A nanobody against an archaeal helix-turn-helix regulator

The target is a helix-turn-helix transcriptional regulator from Nitrososphaeria, possibly a single domain of it: MSINIRKLSLKAKLFRGLADTTRLSILECLRNGERTTSEIVRETNQNQSNISNHLACLLDCGLVRNRREGKKVFYNLNNERVAKFLEESDIVLAEIISGLYKCVNYNDESTMINIRK

The starting binder is a nanobody of 113 residues: DVQLVESGGGLVQPGGSLRLSCAASESILNHYTMAWYRQGPGEQRELVAVIASSGRKAYADSVKGRFTISRDNAKNMVYLLMSNLRPEDTAVYYCNRFFGEPWGQGTQVTVSS

A model of the two together, with the target as the first chain:
Amino acid sequence: MSINIRKLSLKAKLFRGLADTTRLSILECLRNGERTTSEIVRETNQNQSNISNHLACLLDCGLVRNRREGKKVFYNLNNERVAKFLEESDIVLAEIISGLYKCVNYNDESTMINIRK
Amino acid sequence: DVQLVESGGGLVQPGGSLRLSCAASESILNHYTMAWYRQGPGEQRELVAVIASSGRKAYADSVKGRFTISRDNAKNMVYLLMSNLRPEDTAVYYCNRFFGEPWGQGTQVTVSS
Repeated sequence: MSINIRKLSLKAKLFRGLADTTRLSILECLRNGERTTSEIVRETNQNQSNISNHLACLLDCGLVRNRREGKKVFYNLNNERVAKFLEESDIVLAEIISGLYKCVNYNDESTMINIRK
Repeated sequence: DVQLVESGGGLVQPGGSLRLSCAASESILNHYTMAWYRQGPGEQRELVAVIASSGRKAYADSVKGRFTISRDNAKNMVYLLMSNLRPEDTAVYYCNRFFGEPWGQGTQVTVSS
């Protein structure tokens, strides 16, 4: 039985959509409910153009959805399965965090994850 | 926002047990992965345990098998049951969301013979 490379490419695209600290911080905001762009900007302490660009990417890869109410646009996690995925990634991260520090320090200390603080 | 208050620390002999509590001011805990951290004298703060809103748990290797994290979402509480305590467990223990800031005062645990 062969591996379906097209499905693996889609899966890799999903993970690349997640592989950015700004996009991850946006997703963390949305775990607590829907937000406008302004609320996300405030909660992430980032500039609006940067947040807007990352929201567009998250929309394109299907990790978030939006809805319009009057003149406001609200963003939310696309569905409950995305929320559960983020929750599981917390557990996986907590279990492997010491290995991640070793990998980052061995390969590139400038990208060190500082979760311990 | 949400206030988190740690309690239950104290002085205990090696091999003893303590139960730490973390009280939240509101039900916001229902949606977050919660964590216990600790910081020993002159050390950096380190992760001890996490618990997802679903109840799934993970532990640092140094405490696995000795510590148990739990949560009561109805009471807005997170707990850390510490058993078979060792002198190296001496630290200020902090409760927070897994990616949260700022930090509270913590609760001091001292394990000495």

The site centres on an acidic helical stretch of the target, where Glu87, Glu88, Asp90 and Glu95 surround the nonpolar Ile91, Leu93 and Ala94. Target Glu28, Arg31 and Asn32 form a neighbouring patch. The nanobody meets this surface with its three CDR loops and part of its framework. All structures and effects on binding are computed, not measured, and reflect how a structure prediction model judges the interface. Numbering is sequential along each chain rather than by an antibody convention. Mutations are always in the binder, and each variant is compared with the working design, the best up to that point.

1. A58D, in CDR2, ranks worse than the starting design. Binder Ala58 rests against target Glu95, whereas the aspartate variant has no reliable modelled pose. Repulsion between neighbouring carboxylates is a plausible cause, and alanine stays.

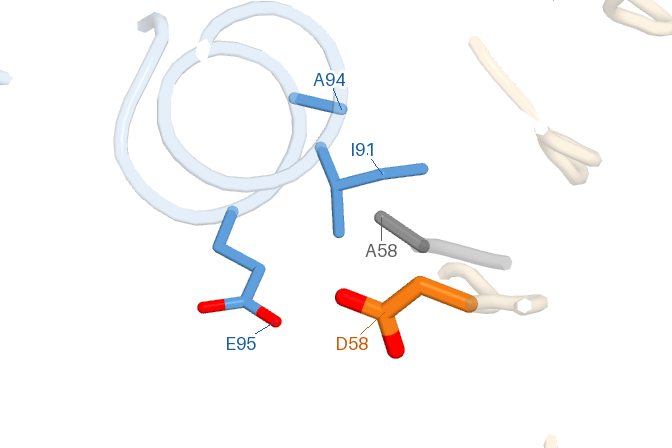
A58D near target Ile91, Ala94 and Glu95, with the old side chain gray, the new one orange and the target's residues blue. In every panel, a dashed line is a polar contact in that particular model; some don't hold up in repeat predictions, and the text doesn't count them.

2. R56K in CDR2 and F98Y in CDR3 are together predicted to weaken binding. Binder Arg56 forms a salt bridge with target Glu88 and touches Ile91, while binder Phe98 lies across target Asp90, Leu93 and Ala94. Although both mutations are conservative, the variant cannot be placed with confidence. Their effects cannot be separated, and neither is kept.

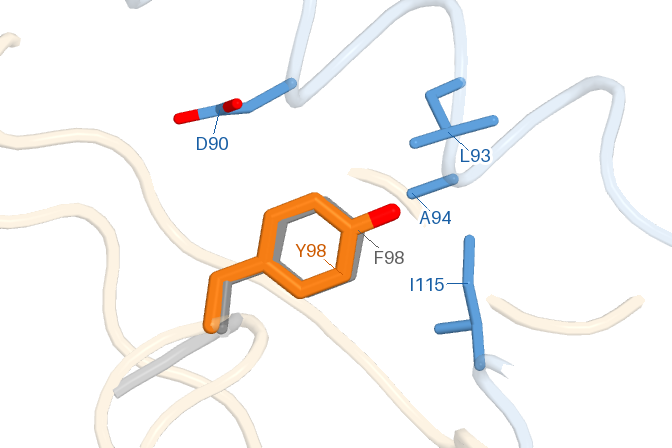
F98Y laid onto the earlier design's pose, beside target Asp90, Leu93 and Ala94.

3. Y32S, in CDR1, leaves the ranking essentially unchanged. The tyrosine packs against target Asn32, and the serine only grazes Arg31, Asn32 and Glu87. Contacts from binder Ile28 to target Asn32 and from binder Arg56 to target Ile91 also disappear. This packing seems to contribute little here, and the working design retains Tyr32.

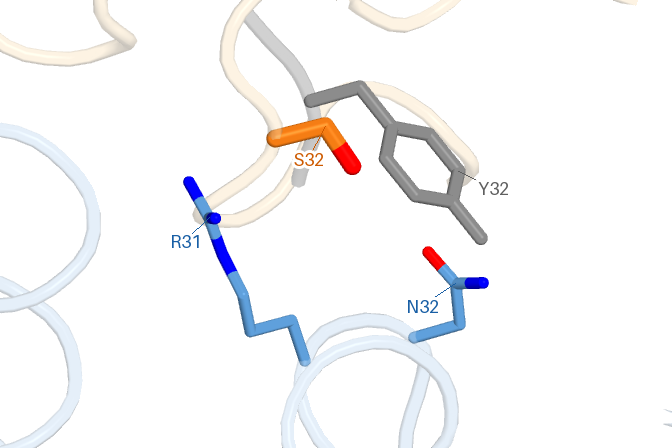
Y32S beside target Arg31 and Asn32.

4. With K57V and A58W in CDR2, plus F98Y, predicted affinity falls. Binder Lys57 only brushes target Ile91 and Glu95, but Ala58 and Phe98 sit directly against the helix. No dependable pose emerges for the variant. Tryptophan may be too large for the space beside Glu95, though any of the three mutations could be responsible, and all are discarded.

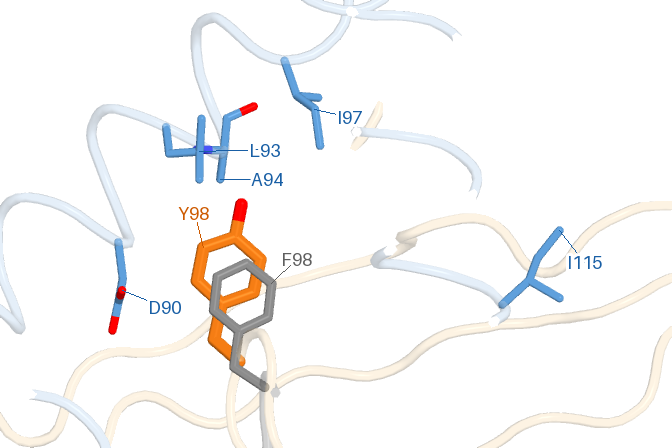
F98Y with target Asp90, Leu93, Ala94 and Ile97.

5. A52G and S53W in CDR2, with E101G in CDR3, rank better. Binder Ala52 packs against target Glu87 and Ile91, which glycine hardly reaches. Trp53 keeps the backbone hydrogen bond that Ser53 makes to Glu87 but loses the side-chain one, and position 101 has no lasting contact in either form. The pose shifts: binder His31 gains a backbone hydrogen bond to target Arg31, and binder Ile28 leaves target Asn32. The benefit may come from this reseating, or from removing a negative charge near an acidic site, but no single mutation can be credited. All three enter the working design.

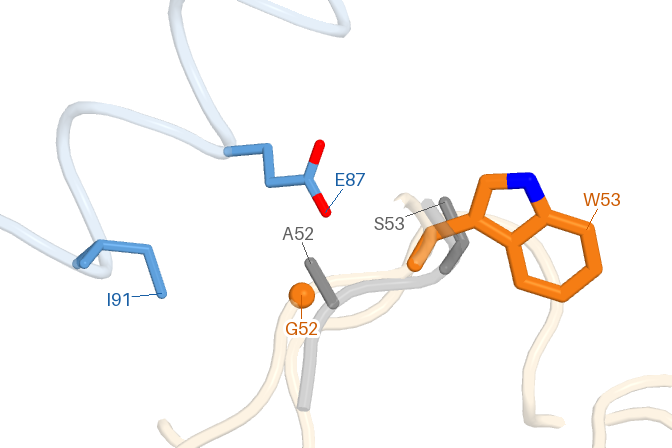
S53W and A52G beside target Glu87 and Ile91.

6. The predicted effect of T33P, in CDR1, is strongly negative. Binder Thr33 both packs against target Asp90 and hydrogen bonds to it, and with proline the complex is no longer confidently modelled. Proline has neither a hydroxyl nor a backbone NH, and it constrains the chain, so lost bonding and a distorted loop are both possible causes. Threonine remains.

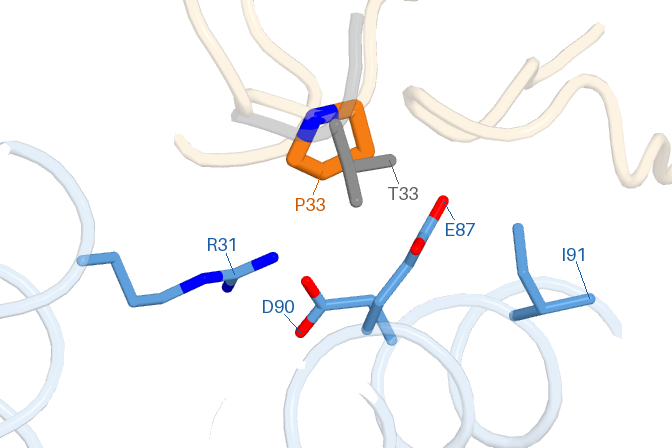
T33P among target Arg31, Glu87, Asp90 and Ile91.

7. T33I combined with A58P ranks far worse. The variant has no trustworthy pose to replace the contacts of binder Thr33 with target Asp90 and of binder Ala58 with target Glu95. Isoleucine is branched like threonine but cannot hydrogen bond through its side chain, which is consistent with a need for the hydroxyl. Proline at 58 could also be disruptive, however, and both mutations are dropped.

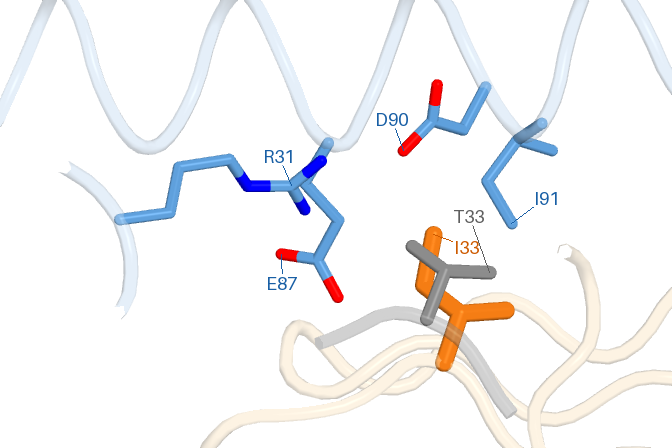
T33I with target Arg31, Glu87, Asp90 and Ile91.

8. Y59R, in CDR2, makes no appreciable difference to predicted binding. Tyrosine and arginine alike make only glancing contact with target Ser98. The added positive charge is probably too peripheral to profit from the acidic helix, and Tyr59 is retained.

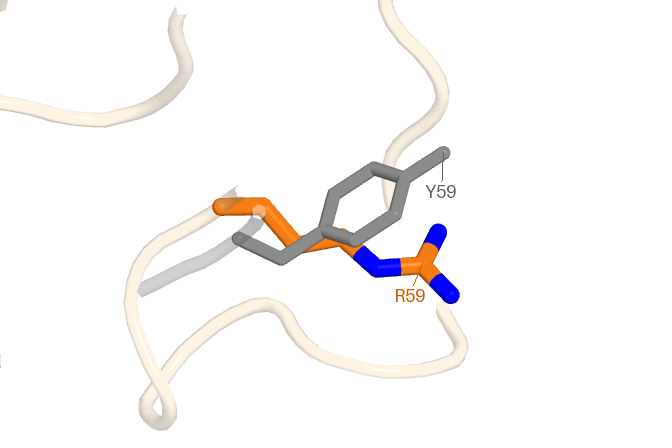
Y59R, with no target residue close enough to be drawn.

9. Predicted affinity falls sharply with G52M and G101F. Binder Gly52 sits just off target Glu87 and Ile91, while Gly101 has no steady partner, and the variant yields no credible pose. Crowding by methionine is the more direct explanation, although the phenylalanine could disturb CDR3. Both glycines stay.

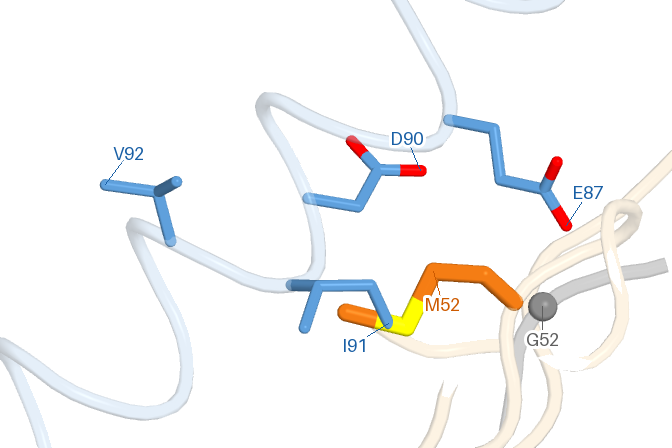
G52M laid onto the earlier design's pose, near target Glu87, Asp90 and Ile91.

10. R56N and F99L, the latter in CDR3, are predicted to strengthen binding. Binder Asn56 replaces the salt bridge to target Glu88 with a hydrogen bond and still packs against Ile91. Binder Phe99 touches target Glu28, Asp90 and Leu93, whereas leucine touches only Glu28. The neighbouring binder Phe98 now also reaches target Ile97. Smaller side chains may let the nanobody settle more closely, but the contributions of the two mutations are not resolved. Both are carried forward.

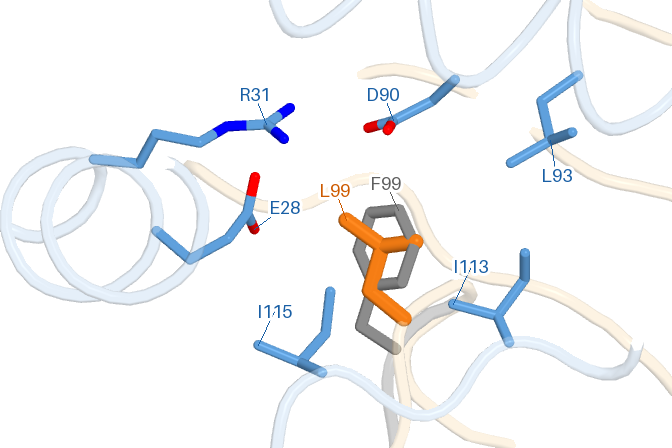
F99L near target Glu28, Arg31, Asp90 and Leu93.

11. N30K, in CDR1, ranks level with the working design. Neither asparagine nor lysine holds a persistent contact with the target, so the new charge apparently finds no partner. The mutation is not adopted.

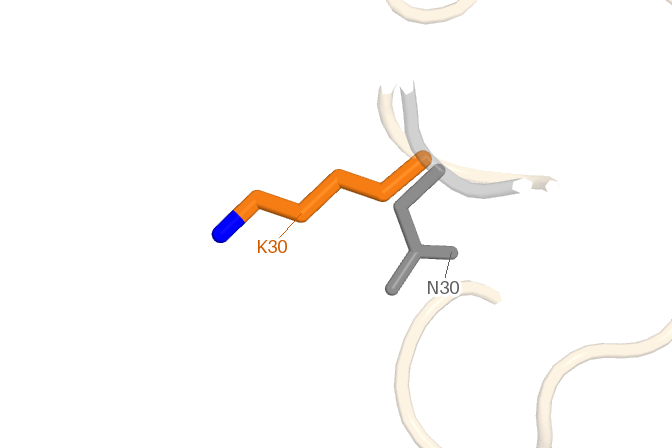
N30K, with no target residue near enough to appear.

12. A58T, Y59I and F98Y have a negative predicted effect. Binder Thr58 still packs against target Glu95, while Ile59 loses the marginal contact with Ser98. Binder Tyr98 keeps target Asp90, Leu93 and Ala94 and gains a hydrogen bond to the Ala94 backbone, but no longer touches Ile97. A hydroxyl may be a poor exchange for nonpolar packing here, though the other two mutations prevent a firm conclusion. The working design is unchanged.

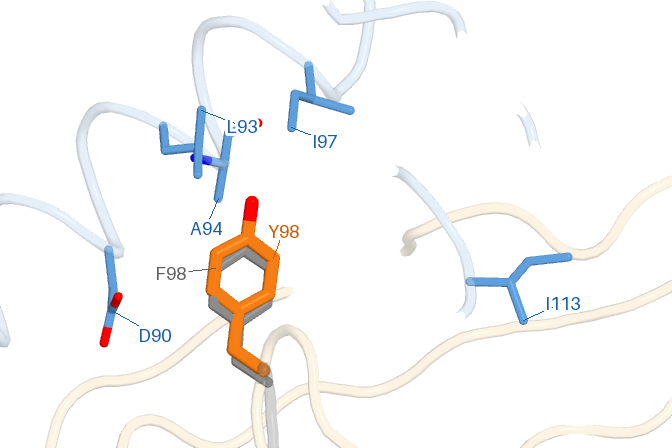
F98Y against target Asp90, Leu93, Ala94 and Ile97.

13. T33K and F98K are predicted to weaken binding severely. In the working design, binder Thr33 hydrogen bonds to target Arg31 and Asp90, and binder Phe98 covers the helix from Asp90 to Ile97. The double lysine variant has no well-defined pose. Despite the nearby acids, long charged side chains probably replace neither a compact polar fit nor an aromatic surface, and the pair is rejected.

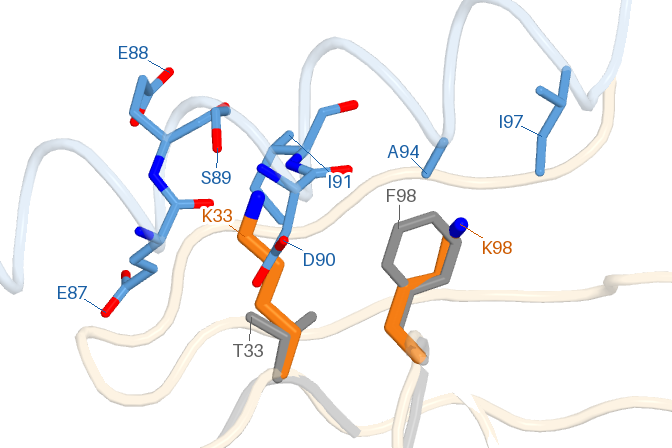
T33K and F98K laid onto the earlier design's pose, with target Glu87, Asp90, Ile91, Ala94 and Ile97.

14. H31W in CDR1, with R97L in CDR3, ranks worse. Binder His31 packs against target Arg31 and Asn32 and hydrogen bonds to Asn32. In a shifted pose, tryptophan packs against Arg31 and bonds to it through the backbone, but loses Asn32. Position 97 of the binder has no stable target contact before or after. The larger ring may displace the loop, although an indirect effect of R97L is also possible. Neither mutation is kept.

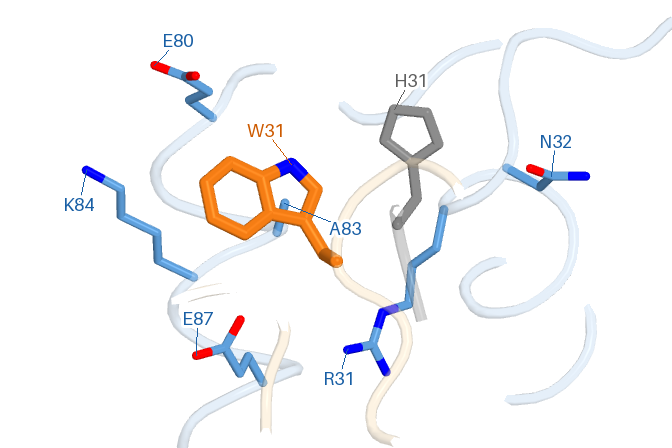
H31W near target Arg31, Asn32, Lys84 and Glu87.

15. G52L alone causes a large fall in predicted affinity. Glycine lies at the edge of contact with target Glu87 and Ile91, and with leucine no convincing pose is found. As with methionine, the likely reason is that the gap is too narrow for a large side chain. Gly52 is preserved.

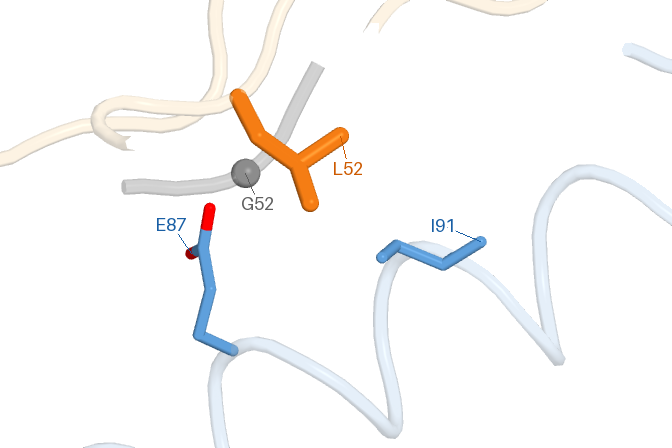
G52L facing target Glu87 and Ile91.

16. The combination of G52R, F98Y and L99W ranks far worse. It enlarges binder residues facing target Glu87 and Ile91, the Leu93 to Ile97 patch, and Glu28, respectively, and its placement becomes uncertain. Arginine might in principle pair with Glu87, but the result with leucine suggests that bulk at 52 could account for the loss by itself. None of the three is retained.

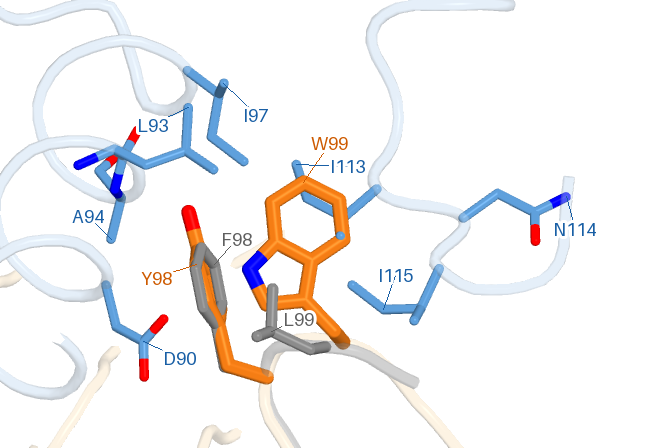
F98Y and L99W laid onto the earlier design's pose, near target Asp90, Leu93, Ala94 and Ile97.

17. H31G is predicted to strengthen binding greatly. The histidine's packing against target Arg31 and Asn32 is lost, as is its hydrogen bond to Asn32. Instead, binder Gly31 makes a backbone hydrogen bond to target Arg31, and binder Ser27 gains one to target Asn32. Since Trp31 also bonds to Arg31 through its backbone, that bond alone is unlikely to explain the gain. More probably, removing the side chain lets CDR1 bend and lie closer to the target. The mutation joins the working design.

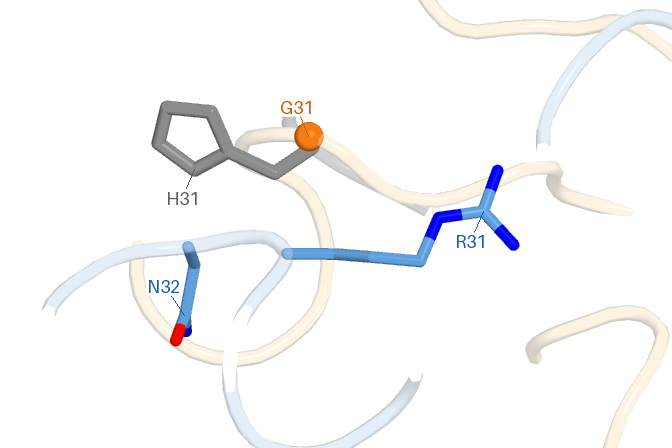
H31G beside target Arg31 and Asn32.

18. N56S has a neutral predicted effect. Serine preserves the hydrogen bond to target Glu88 and the packing against Ile91, and adds a hydrogen bond to target Lys84 without evident benefit. Either small polar residue appears adequate, and Asn56 stays.

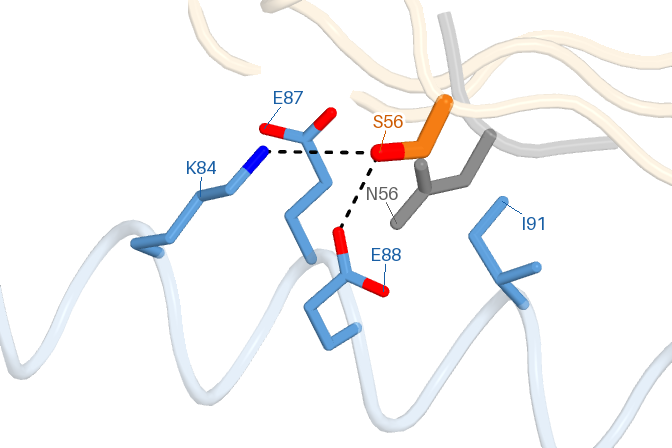
N56S among target Lys84, Glu87, Glu88 and Ile91.

The best design overall is variant 17, which carries H31G, A52G, S53W, R56N, F99L and E101G. It ranks far better than the start, and its interface is predicted with confidence.

Its sequence is: DVQLVESGGGLVQPGGSLRLSCAASESILNGYTMAWYRQGPGEQRELVAVIGWSGNKAYADSVKGRFTISRDNAKNMVYLLMSNLRPEDTAVYYCNRFLGGPWGQGTQVTVSS

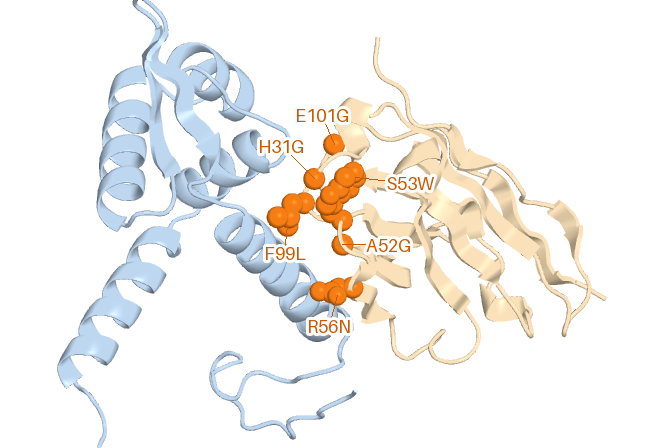
The whole final complex, with the target pale blue, the binder pale orange and the side chains that differ from the start as orange spheres.

The predictions favor a binder that fits closely along the target helix. Binder Thr33 supplies a small hydroxyl-bearing side chain that bonds to target Arg31 and Asp90, and binder Phe98 lays a nonpolar ring over target Leu93, Ala94 and Ile97, supported by framework Leu47 and CDR2 Val50. Every variant that replaces Thr33 or Phe98 ranks lower, although Phe98 is never changed alone. The target's Glu87 and Glu88 are well served by neutral polar groups, with Ser54 and either asparagine or serine at binder position 56, so a salt bridge appears unnecessary. Leucine at 99 suffices against target Glu28.

Elsewhere the predictions favor leaving room: glycine at binder position 31, so that the CDR1 backbone can meet target Arg31 and Asn32; glycine at 52, opposite Glu87 and Ile91; and alanine at 58, against Glu95. They argue most clearly against bulk at 52, proline at 33 and a negative charge at 58, and more tentatively against tyrosine or lysine at 98. Adding positive charge at the peripheral positions 30 and 59 brings no predicted gain.